# Nanobody variants against a charged site on NXNL2

This site on human nucleoredoxin-like protein 2 (NXNL2) poses a problem of mixed chemistry. Its helices place arginines and acidic residues beside nonpolar side chains, while its loops present small residues and exposed backbone. A binder has to cover this surface while compensating the polar groups it takes out of water.

Target sequence: MVDILGERHLVTCKGATVEAEAALQNKVVALYFAAARCAPSRDFTPLLCDFYTALVAEARRPAPFEVVFVSADGSSQEMLDFMRELHGAWLALPFHDPYRHELRKRYNVTAIPKLVIVKQNGEVITNKGRKQIRERGLACFQDWVEAADIFQNFSV

Starting nanobody (VHH) sequence: QLQLVESGGGLVQPGGSLRLSCEASGFTFRDTAMGWYRQAPGKQRELVAFITNGGRTNYADSVKGRFTISRDNAKNTVYLQMNSLRPEDTAIYYCAAGEYTLTYPSGSVEVTFDSWGKGTPVTVSS

Structure prediction before any mutation:
């Protein structure tokens, strides 16, 4: 994520800070635009958590996949409560990082929840990640990982 | 491939009841908002009711109190119970599938339907 997150810090649901470059290198990255008071976001988040957990947290060989929550919440407490209640063990932009608004503009997010799947350079693999999970379940990840060029490091 | 198959339409007298069913296949039903549209001859297709994956419902004013939408996620099926039917309810009824979203930053609720069944005809006449 050199182009869009490389020098930034991300946070876990427990408040730990991690460097974005280190946390996201060699992974498919899903940018998750959502908010705690958005009923559609609250409906979808558990399904994304099931998807993430199956690929990453409960897999014997975790998939190279990470979610970065880009909050549209009105307060830090709302954001943290939402993450603790419904989110998987993924990452978020800090609430006070104004880059949350820049990412929403960059990816033209006009409705939430929105799941945008990106390459390491920030290029969009798909802006319909929610629809693809709905239609294909875990199988959609194979298309994402192929498009992300992650295996080029193993082939070269 | 997404498929939506309606059933339960037919001819009924005014004041009667029908129950429409729509069985969905080829997608994850859990993250799918479901709805019913109807189209009378010579008229535009209109939304009758929708139900979100979380169970939240909405009805057109013309059917409130008479129609009930429900879903059975285990059977991948949505239902429309139509009571106290009137001649103006005569139409082809279409099952629809789509997404429930909130428009940002305005906060308006929106359902965008992108898949439809072939429809089931309902005729209400004496």
């Amino acid at each position: 994520m050199v182009d869009i997150l490389g020098e930034r810090h991300l946070v876990t649901c427990k408040g730990a800070t991690v460097e974005a470059e280190a946390a996201l290198q060699n992974k498919v990255v899903a940018l998750y635009f959502a908010a705690a008071r958005c009923a559609p976001s609250r409906d979808f988040t558990p399904l994304l958590c099931d998807f993430y957990t199956a690929l990453v947290a409960e897999a014997r060989r975790p998939a190279p996949f990470e979610v970065v929550f880009v909050s549209a919440d009105g307060s830090s407490q709302e954001m943290l409560d939402f993450m603790r209640e419904l989110h998987g063990a993924w990452l978020a932009l800090p609430f006070h990082d104004p880059y949350r608004h820049e990412l929403r503009k960059r990816y033209n997010v006009t409705a939430i929840p929105k799941l945008v799947i990106v390459k390491q350079n920030g290029e969009v693999i798909t802006n319909k990640g929610r629809k693809q999970i709905r239609e294909r379940g875990l199988a959609c990840f194979q298309d994402w990982v192929e498009a992300a060029d992650i295996f080029q490091n193993f082939s070269v | 491939q997404l498929q939506l198959v309606e059933s339960g339409g037919g001819l009924v007298q005014p004041g009667g009841s029908l129950r429409l069913s729509c069985e969905a296949s080829g997608f994850t039903f859990r993250d799918t908002a479901m709805g019913w549209y109807r189209q009378a001859p010579g008229k535009q297709r209109e939304l009758v009711a929708f139900i979100t994956n979380g169970g939240r419902t909405n009805y057109a004013d013309s059917v409130k109190g008479r129609f009930t939408i429900s879903r059975d996620n285990a059977k991948n099926t949505v239902y429309l119970q139509m009571n106290s039917l009137r001649p103006e309810d005569t139409a082809i009824y279409y099952c629809a599938a789509g997404e429930y979203t909130l428009t940002y930053p305005s906060g308006s609720v929106e359902v965008t339907f992108d898949s439809w069944g072939k429809g089931t005809p309902v005729t209400v006449s004496s």

Numbering is sequential along each chain and follows no antibody scheme. Nothing here is measured: structures and outcomes alike are computed predictions.

In the starting model, binder D31 pairs with target R130, binder E99 and D114 with target R134, and binder R30 with target D50. In the CDR3 loop, L102 and Y104 form backbone hydrogen bonds with target I112 and T110, respectively.

## 1. Candidate T32D/T103L

It would seem that T32D/T103L leaves predicted affinity about where it was. In CDR1, position 32 only grazes target R134, whether threonine or aspartate, so the added charge gains no salt bridge. In CDR3, position 103 stays at the margin of target T110 and A111. Binder T28 trades its contacts with target R134 for a hydrogen bond to the target G137 backbone. The starting design is retained.

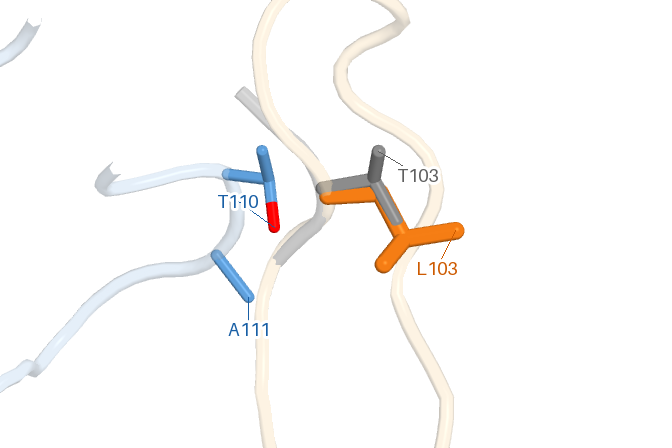
T103L is shown with the old side chain in gray, the new one in orange, and target T110 and A111 in blue. Only one of the repeated predictions is pictured each time, with dashes for its possible hydrogen bonds; some don't hold up in repeat predictions, and the text doesn't count them.

## 2. Candidate T103I

Compared with the best design so far, T103I is predicted to bind far worse. The original threonine has little contact with target T110 and A111, and the isoleucine variant cannot be placed reliably on the target. The contacts do not explain so large a loss, especially as leucine is tolerated in candidate 1. The replacement is dropped.

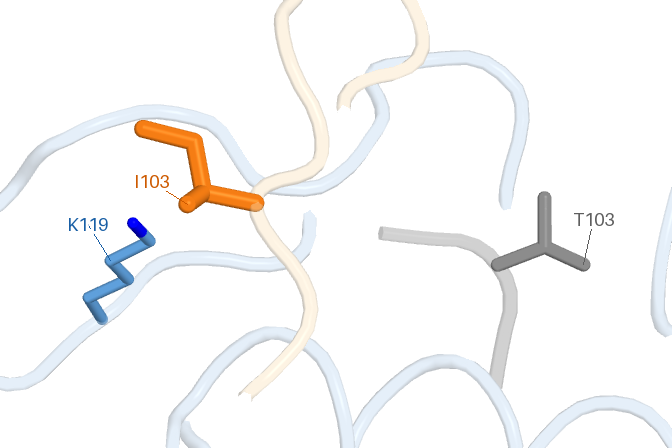
T103I is shown near target K119, with the old binder laid onto the new pose.

## 3. Candidate T103V/Y104W

The binder receives T103V/Y104W, and the computed outcome is an improvement in binding. V103 remains peripheral. At CDR3 position 104, tryptophan gives up the tyrosine's packing and hydrogen bond with target R104. It keeps the contact with target A72 and the backbone bond to T110, and adds packing against target A35 and I112.

The larger ring may suit this nonpolar patch, although neither replacement is isolated. Elsewhere, binder E99 gains a salt bridge to target R130, while binder D114 loses its bridge to R134. Both replacements carry forward.

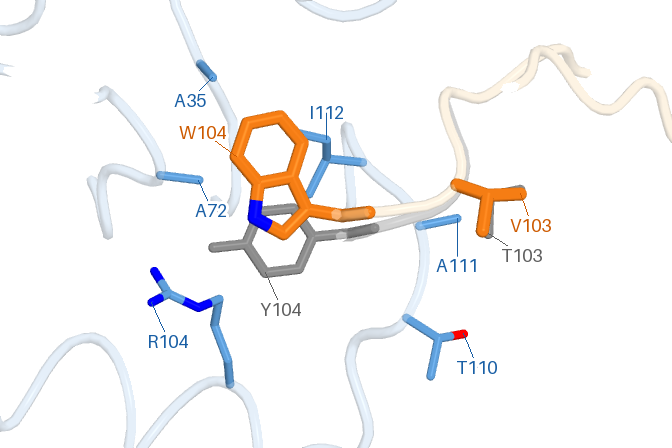
Y104W and T103V are shown among target A35, A72, R104, T110, A111 and I112.

## 4. Candidate D31Y/E99Q/S115F

If D31Y/E99Q/S115F is introduced, binding is expected to weaken sharply. Beforehand, D31 in CDR1 and E99 in CDR3 each form salt bridges with both target R130 and R134, while binder S115 has no lasting contact. The variant yields no trustworthy pose. Removing both carboxylates from the arginine pair is a plausible cause, but the three effects cannot be separated. None is kept.

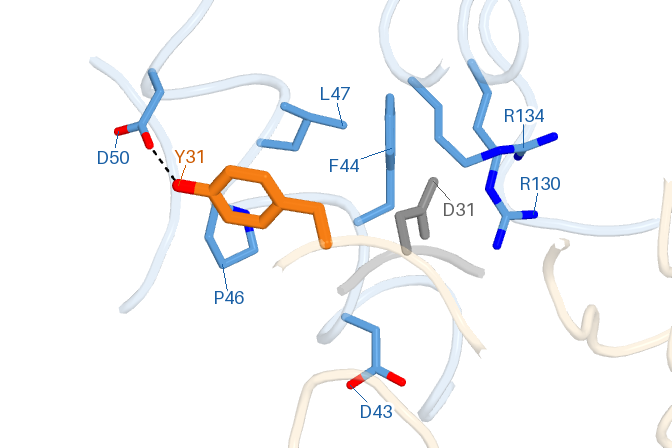
D31Y is shown with target residues including F44, L47, R130 and R134.

## 5. Candidate T28Q/E99Y

Once T28Q/E99Y is in place, the modelled binder holds the target far more loosely. In the best design so far, CDR1 residue T28 rests against target L47 and R134 and bonds to the R134 backbone. The new contacts are too uncertain to read, but tyrosine cannot reproduce the salt bridges of binder E99, which may contribute. The candidate is set aside.

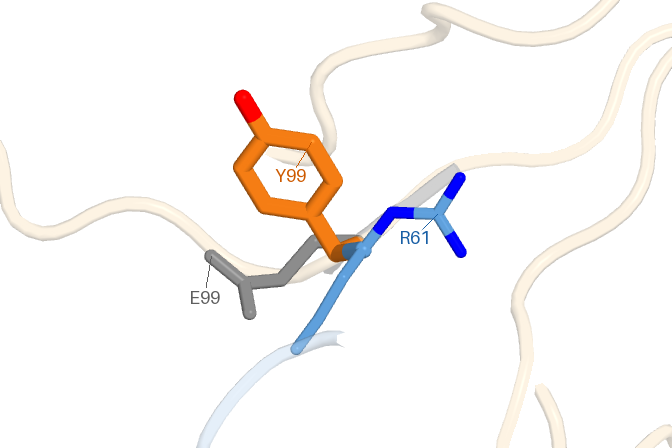
E99Y is shown near target R61, with the old binder superposed on the new pose.

## 6. Candidate N53Y/V109Y/S115Y

Predicted binding after N53Y/V109Y/S115Y improves. Two CDR3 positions that had no steady partner now reach the target. Y109 lies against target P40 and hydrogen-bonds to the R37 backbone, while Y115 bonds to target R134 and E135 and leans on the latter. In CDR2, position 53 still only brushes target D43.

Tyrosine offers reach, a packing face and a hydroxyl, and the wider interface probably outweighs the lost contact between binder W104 and target I112. All three replacements carry forward, with their individual shares unknown.

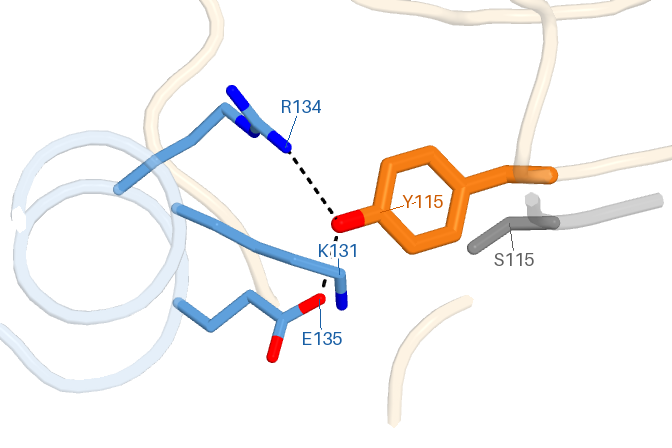
S115Y is shown with target K131, R134 and E135.

## 7. Candidate R30M/W104S

R30M/W104S appears to leave computed affinity about unchanged. In CDR1, M30 preserves the packing against target L47 but loses the salt bridge to D50. S104 gives up the ring's packing, keeps the backbone bond to target T110 and adds a hydrogen bond to target R104. Binder G54 and Y100 also gain contacts. Either the old side chains are dispensable or gains offset losses. R30 and W104 stay in the binder.

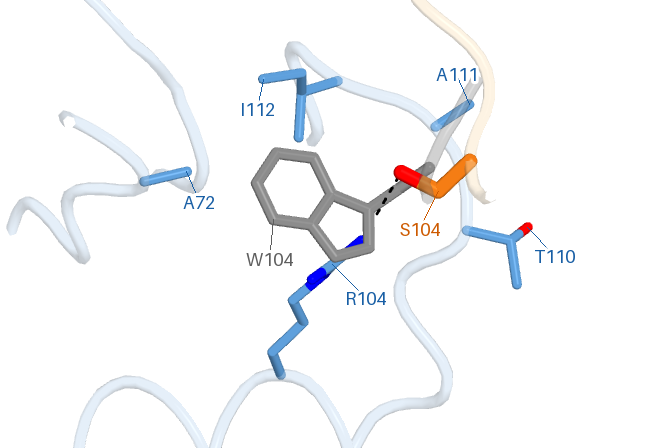
W104S is shown with target A72, R104, T110, A111 and I112.

## 8. Candidate D31V/T32Y

Set against the best design so far, D31V/T32Y has far worse predicted binding. V31 touches target L47 and R134, but lacks the aspartate's contact with target F44 and its salt bridges to R130 and R134. Y32 adds packing against target R134 and a hydrogen bond to E135. These additions seem unable to make up for the missing charge, and the pair is dropped.

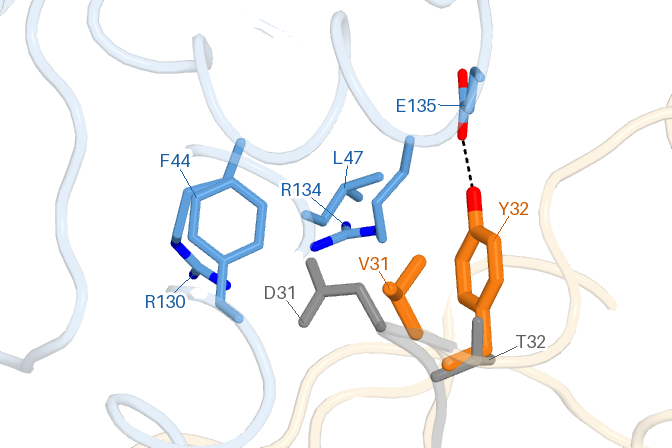
D31V and T32Y are shown with target F44, L47, R130, R134 and E135.

## 9. Candidate D31F/T32E

The binder is changed by D31F/T32E, and the modelled outcome is a steep decline in binding. F31 merely lies against target R134, while E32 takes over the salt bridges to R130 and R134. Binder T28 also loses contacts with target L47 and R134. An acid one position along apparently cannot substitute for D31, although the bulky phenylalanine may carry its own cost. Neither replacement is kept.

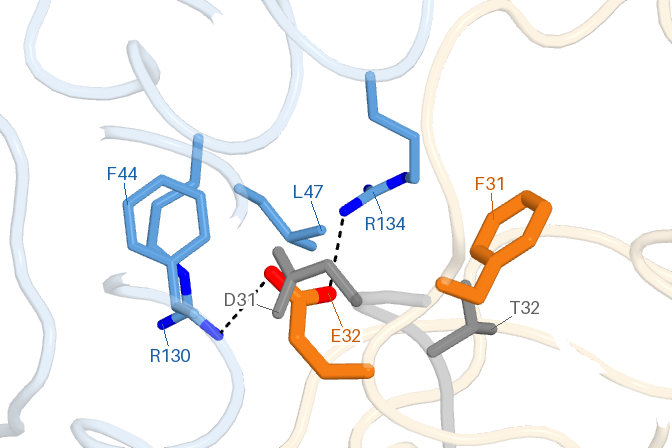
D31F and T32E are shown with target F44, L47, R130 and R134.

## 10. Candidate R30H/Y53N/Y109V

If R30H/Y53N/Y109V is introduced, binding is predicted to weaken greatly, and no dependable pose emerges. Valine lacks the ring and hydroxyl available to binder Y109 at target P40 and R37. Histidine is shorter than arginine and mostly neutral, making it a poorer partner for target D50. Since candidate 7 tolerates losing that salt bridge, suspicion falls partly on the two reverted tyrosines, though no cause is isolated. The best design so far stands.

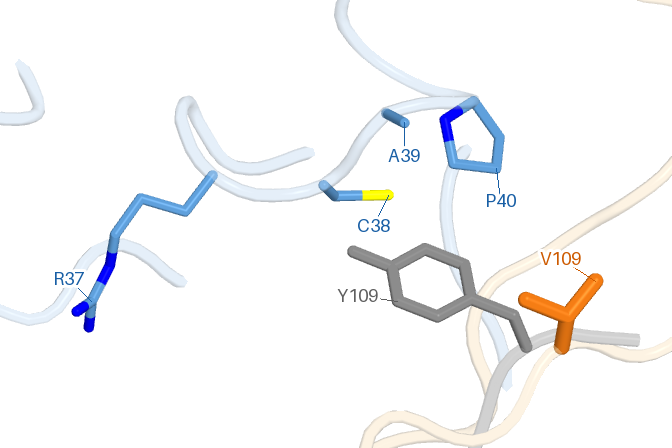
Y109V is shown with target R37, C38, A39 and P40.

## 11. Candidate T32Y/L102M

Once T32Y/L102M is in place, the modelled binder holds the target far more tightly. Y32 packs against target R134, which threonine hardly reached. In CDR3, M102 keeps the leucine's contacts with target C38 and I112, including the backbone bond, and its flexibility may allow a closer fit. Binder R30 and G54 gain hydrogen bonds to target P46 and D43, while binder T28 loses its bonds to R134.

The contrast with candidate 8 suggests that Y32 is useful when D31 remains, but M102 may account for some or all of the gain. Both carry forward.

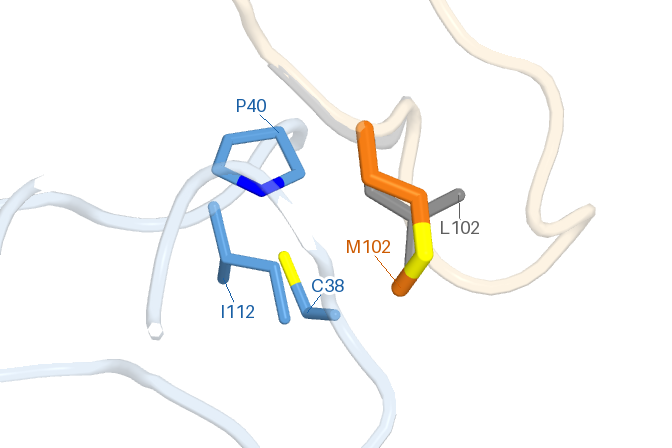
L102M is shown with target C38, P40 and I112.

## 12. Candidate E99Y/Y100F/W104H

Computed binding after E99Y/Y100F/W104H deteriorates severely, leaving the pose unresolved. The replacements remove the binder's E99 charge, strip the hydroxyl from the ring over target A39 and P40, and shrink the ring beside target A72. Y100 bonds to target R130 through its backbone, which phenylalanine could also do. The lost charge is a likelier but unproven cause, and the candidate is discarded.

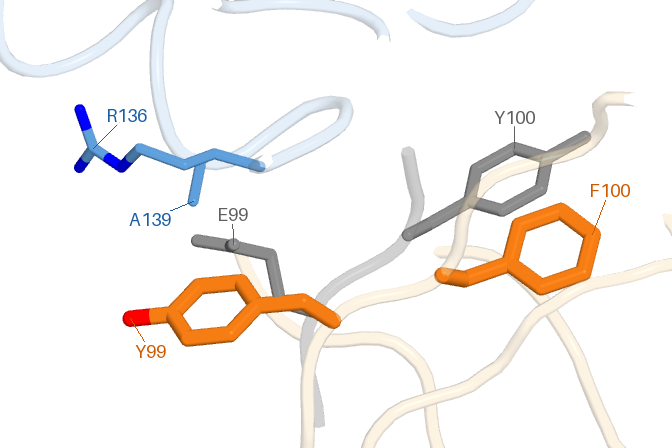
E99Y and Y100F are shown near target R136 and A139, with the old binder overlaid on the new pose.

## 13. Candidate G54Y/E99Q

It would seem that G54Y/E99Q leaves predicted affinity much lower. In CDR2, Y54 keeps the backbone bond to target D43, packs against target R42, D43 and L86, and bonds to the R42 backbone. Q99, however, loses both salt bridges and scarcely reaches target R130 and R134. Glutamine is close to glutamate in size, which points to charge, although a cost from replacing glycine cannot be excluded. Neither replacement is kept.

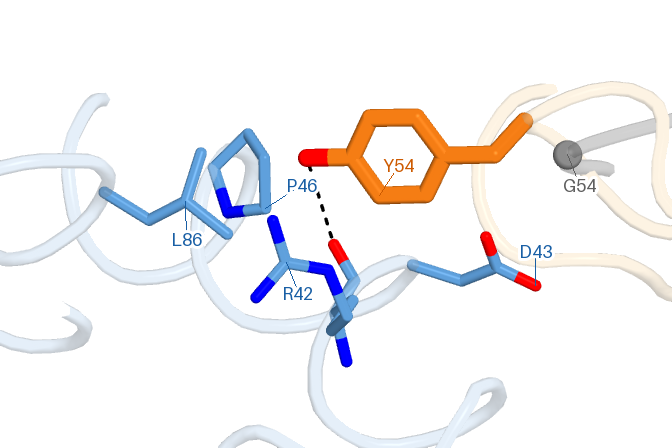
G54Y is shown with target R42, D43, P46 and L86.

## 14. Candidate R30W

Weighed against the best design so far, R30W is predicted to bind worse. Arginine engages target P46, L47 and D50, whereas tryptophan finds no stable partner. Binder D31, E99 and Y115 also lose packing. Given the tolerance of methionine in candidate 7, a flexible chain that reaches target L47 may matter more here than charge. R30 is retained.

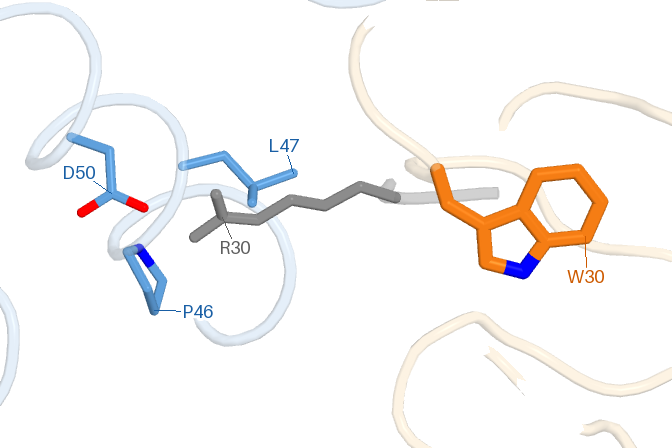
R30W is shown with target P46, L47 and D50.

## What this target wants from a binder

Candidate 11 is the best design overall, with a confidently modelled interface and far better predicted binding than the start. It carries T32Y/N53Y/L102M/T103V/Y104W/V109Y/S115Y.

Final sequence: QLQLVESGGGLVQPGGSLRLSCEASGFTFRDYAMGWYRQAPGKQRELVAFITYGGRTNYADSVKGRFTISRDNAKNTVYLQMNSLRPEDTAIYYCAAGEYTMVWPSGSYEVTFDYWGKGTPVTVSS

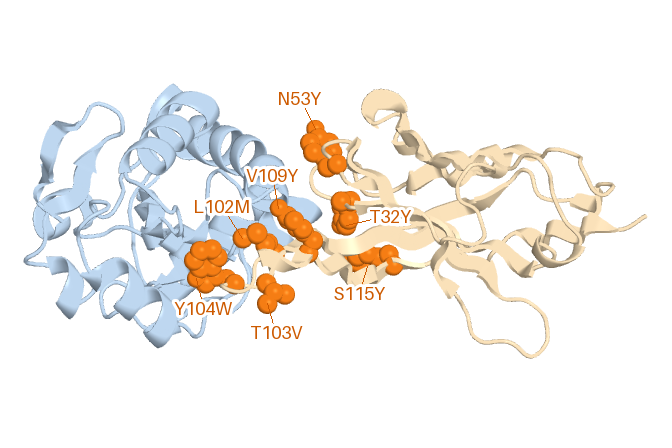
The final complex is shown with the target in pale blue, the binder in pale orange, and side chains that differ from the start as orange spheres.

The predictions most consistently favor carboxylates at binder positions 31 and 99, facing target R130 and R134. Every candidate that removes either fares far worse, although each also carries other replacements.

Around this charged center, they favor a binder with tyrosines at 32 and 115 beside target R134 and E135, and at 100 and 109 over target A39 and P40. Binder M102 and W104 combine nonpolar packing with backbone bonds to target I112 and T110, though serine at 104 is tolerated in one pairing. The gains all come from grouped replacements, so the support is for these combinations. Binder position 30 appears to suit a long, flexible chain against target L47.

The predictions argue against neutralizing either acid, shifting the charge from 31 to 32, or placing tryptophan at 30 or isoleucine at 103. They favor adding aromatic contacts around the site while leaving its central salt bridges intact.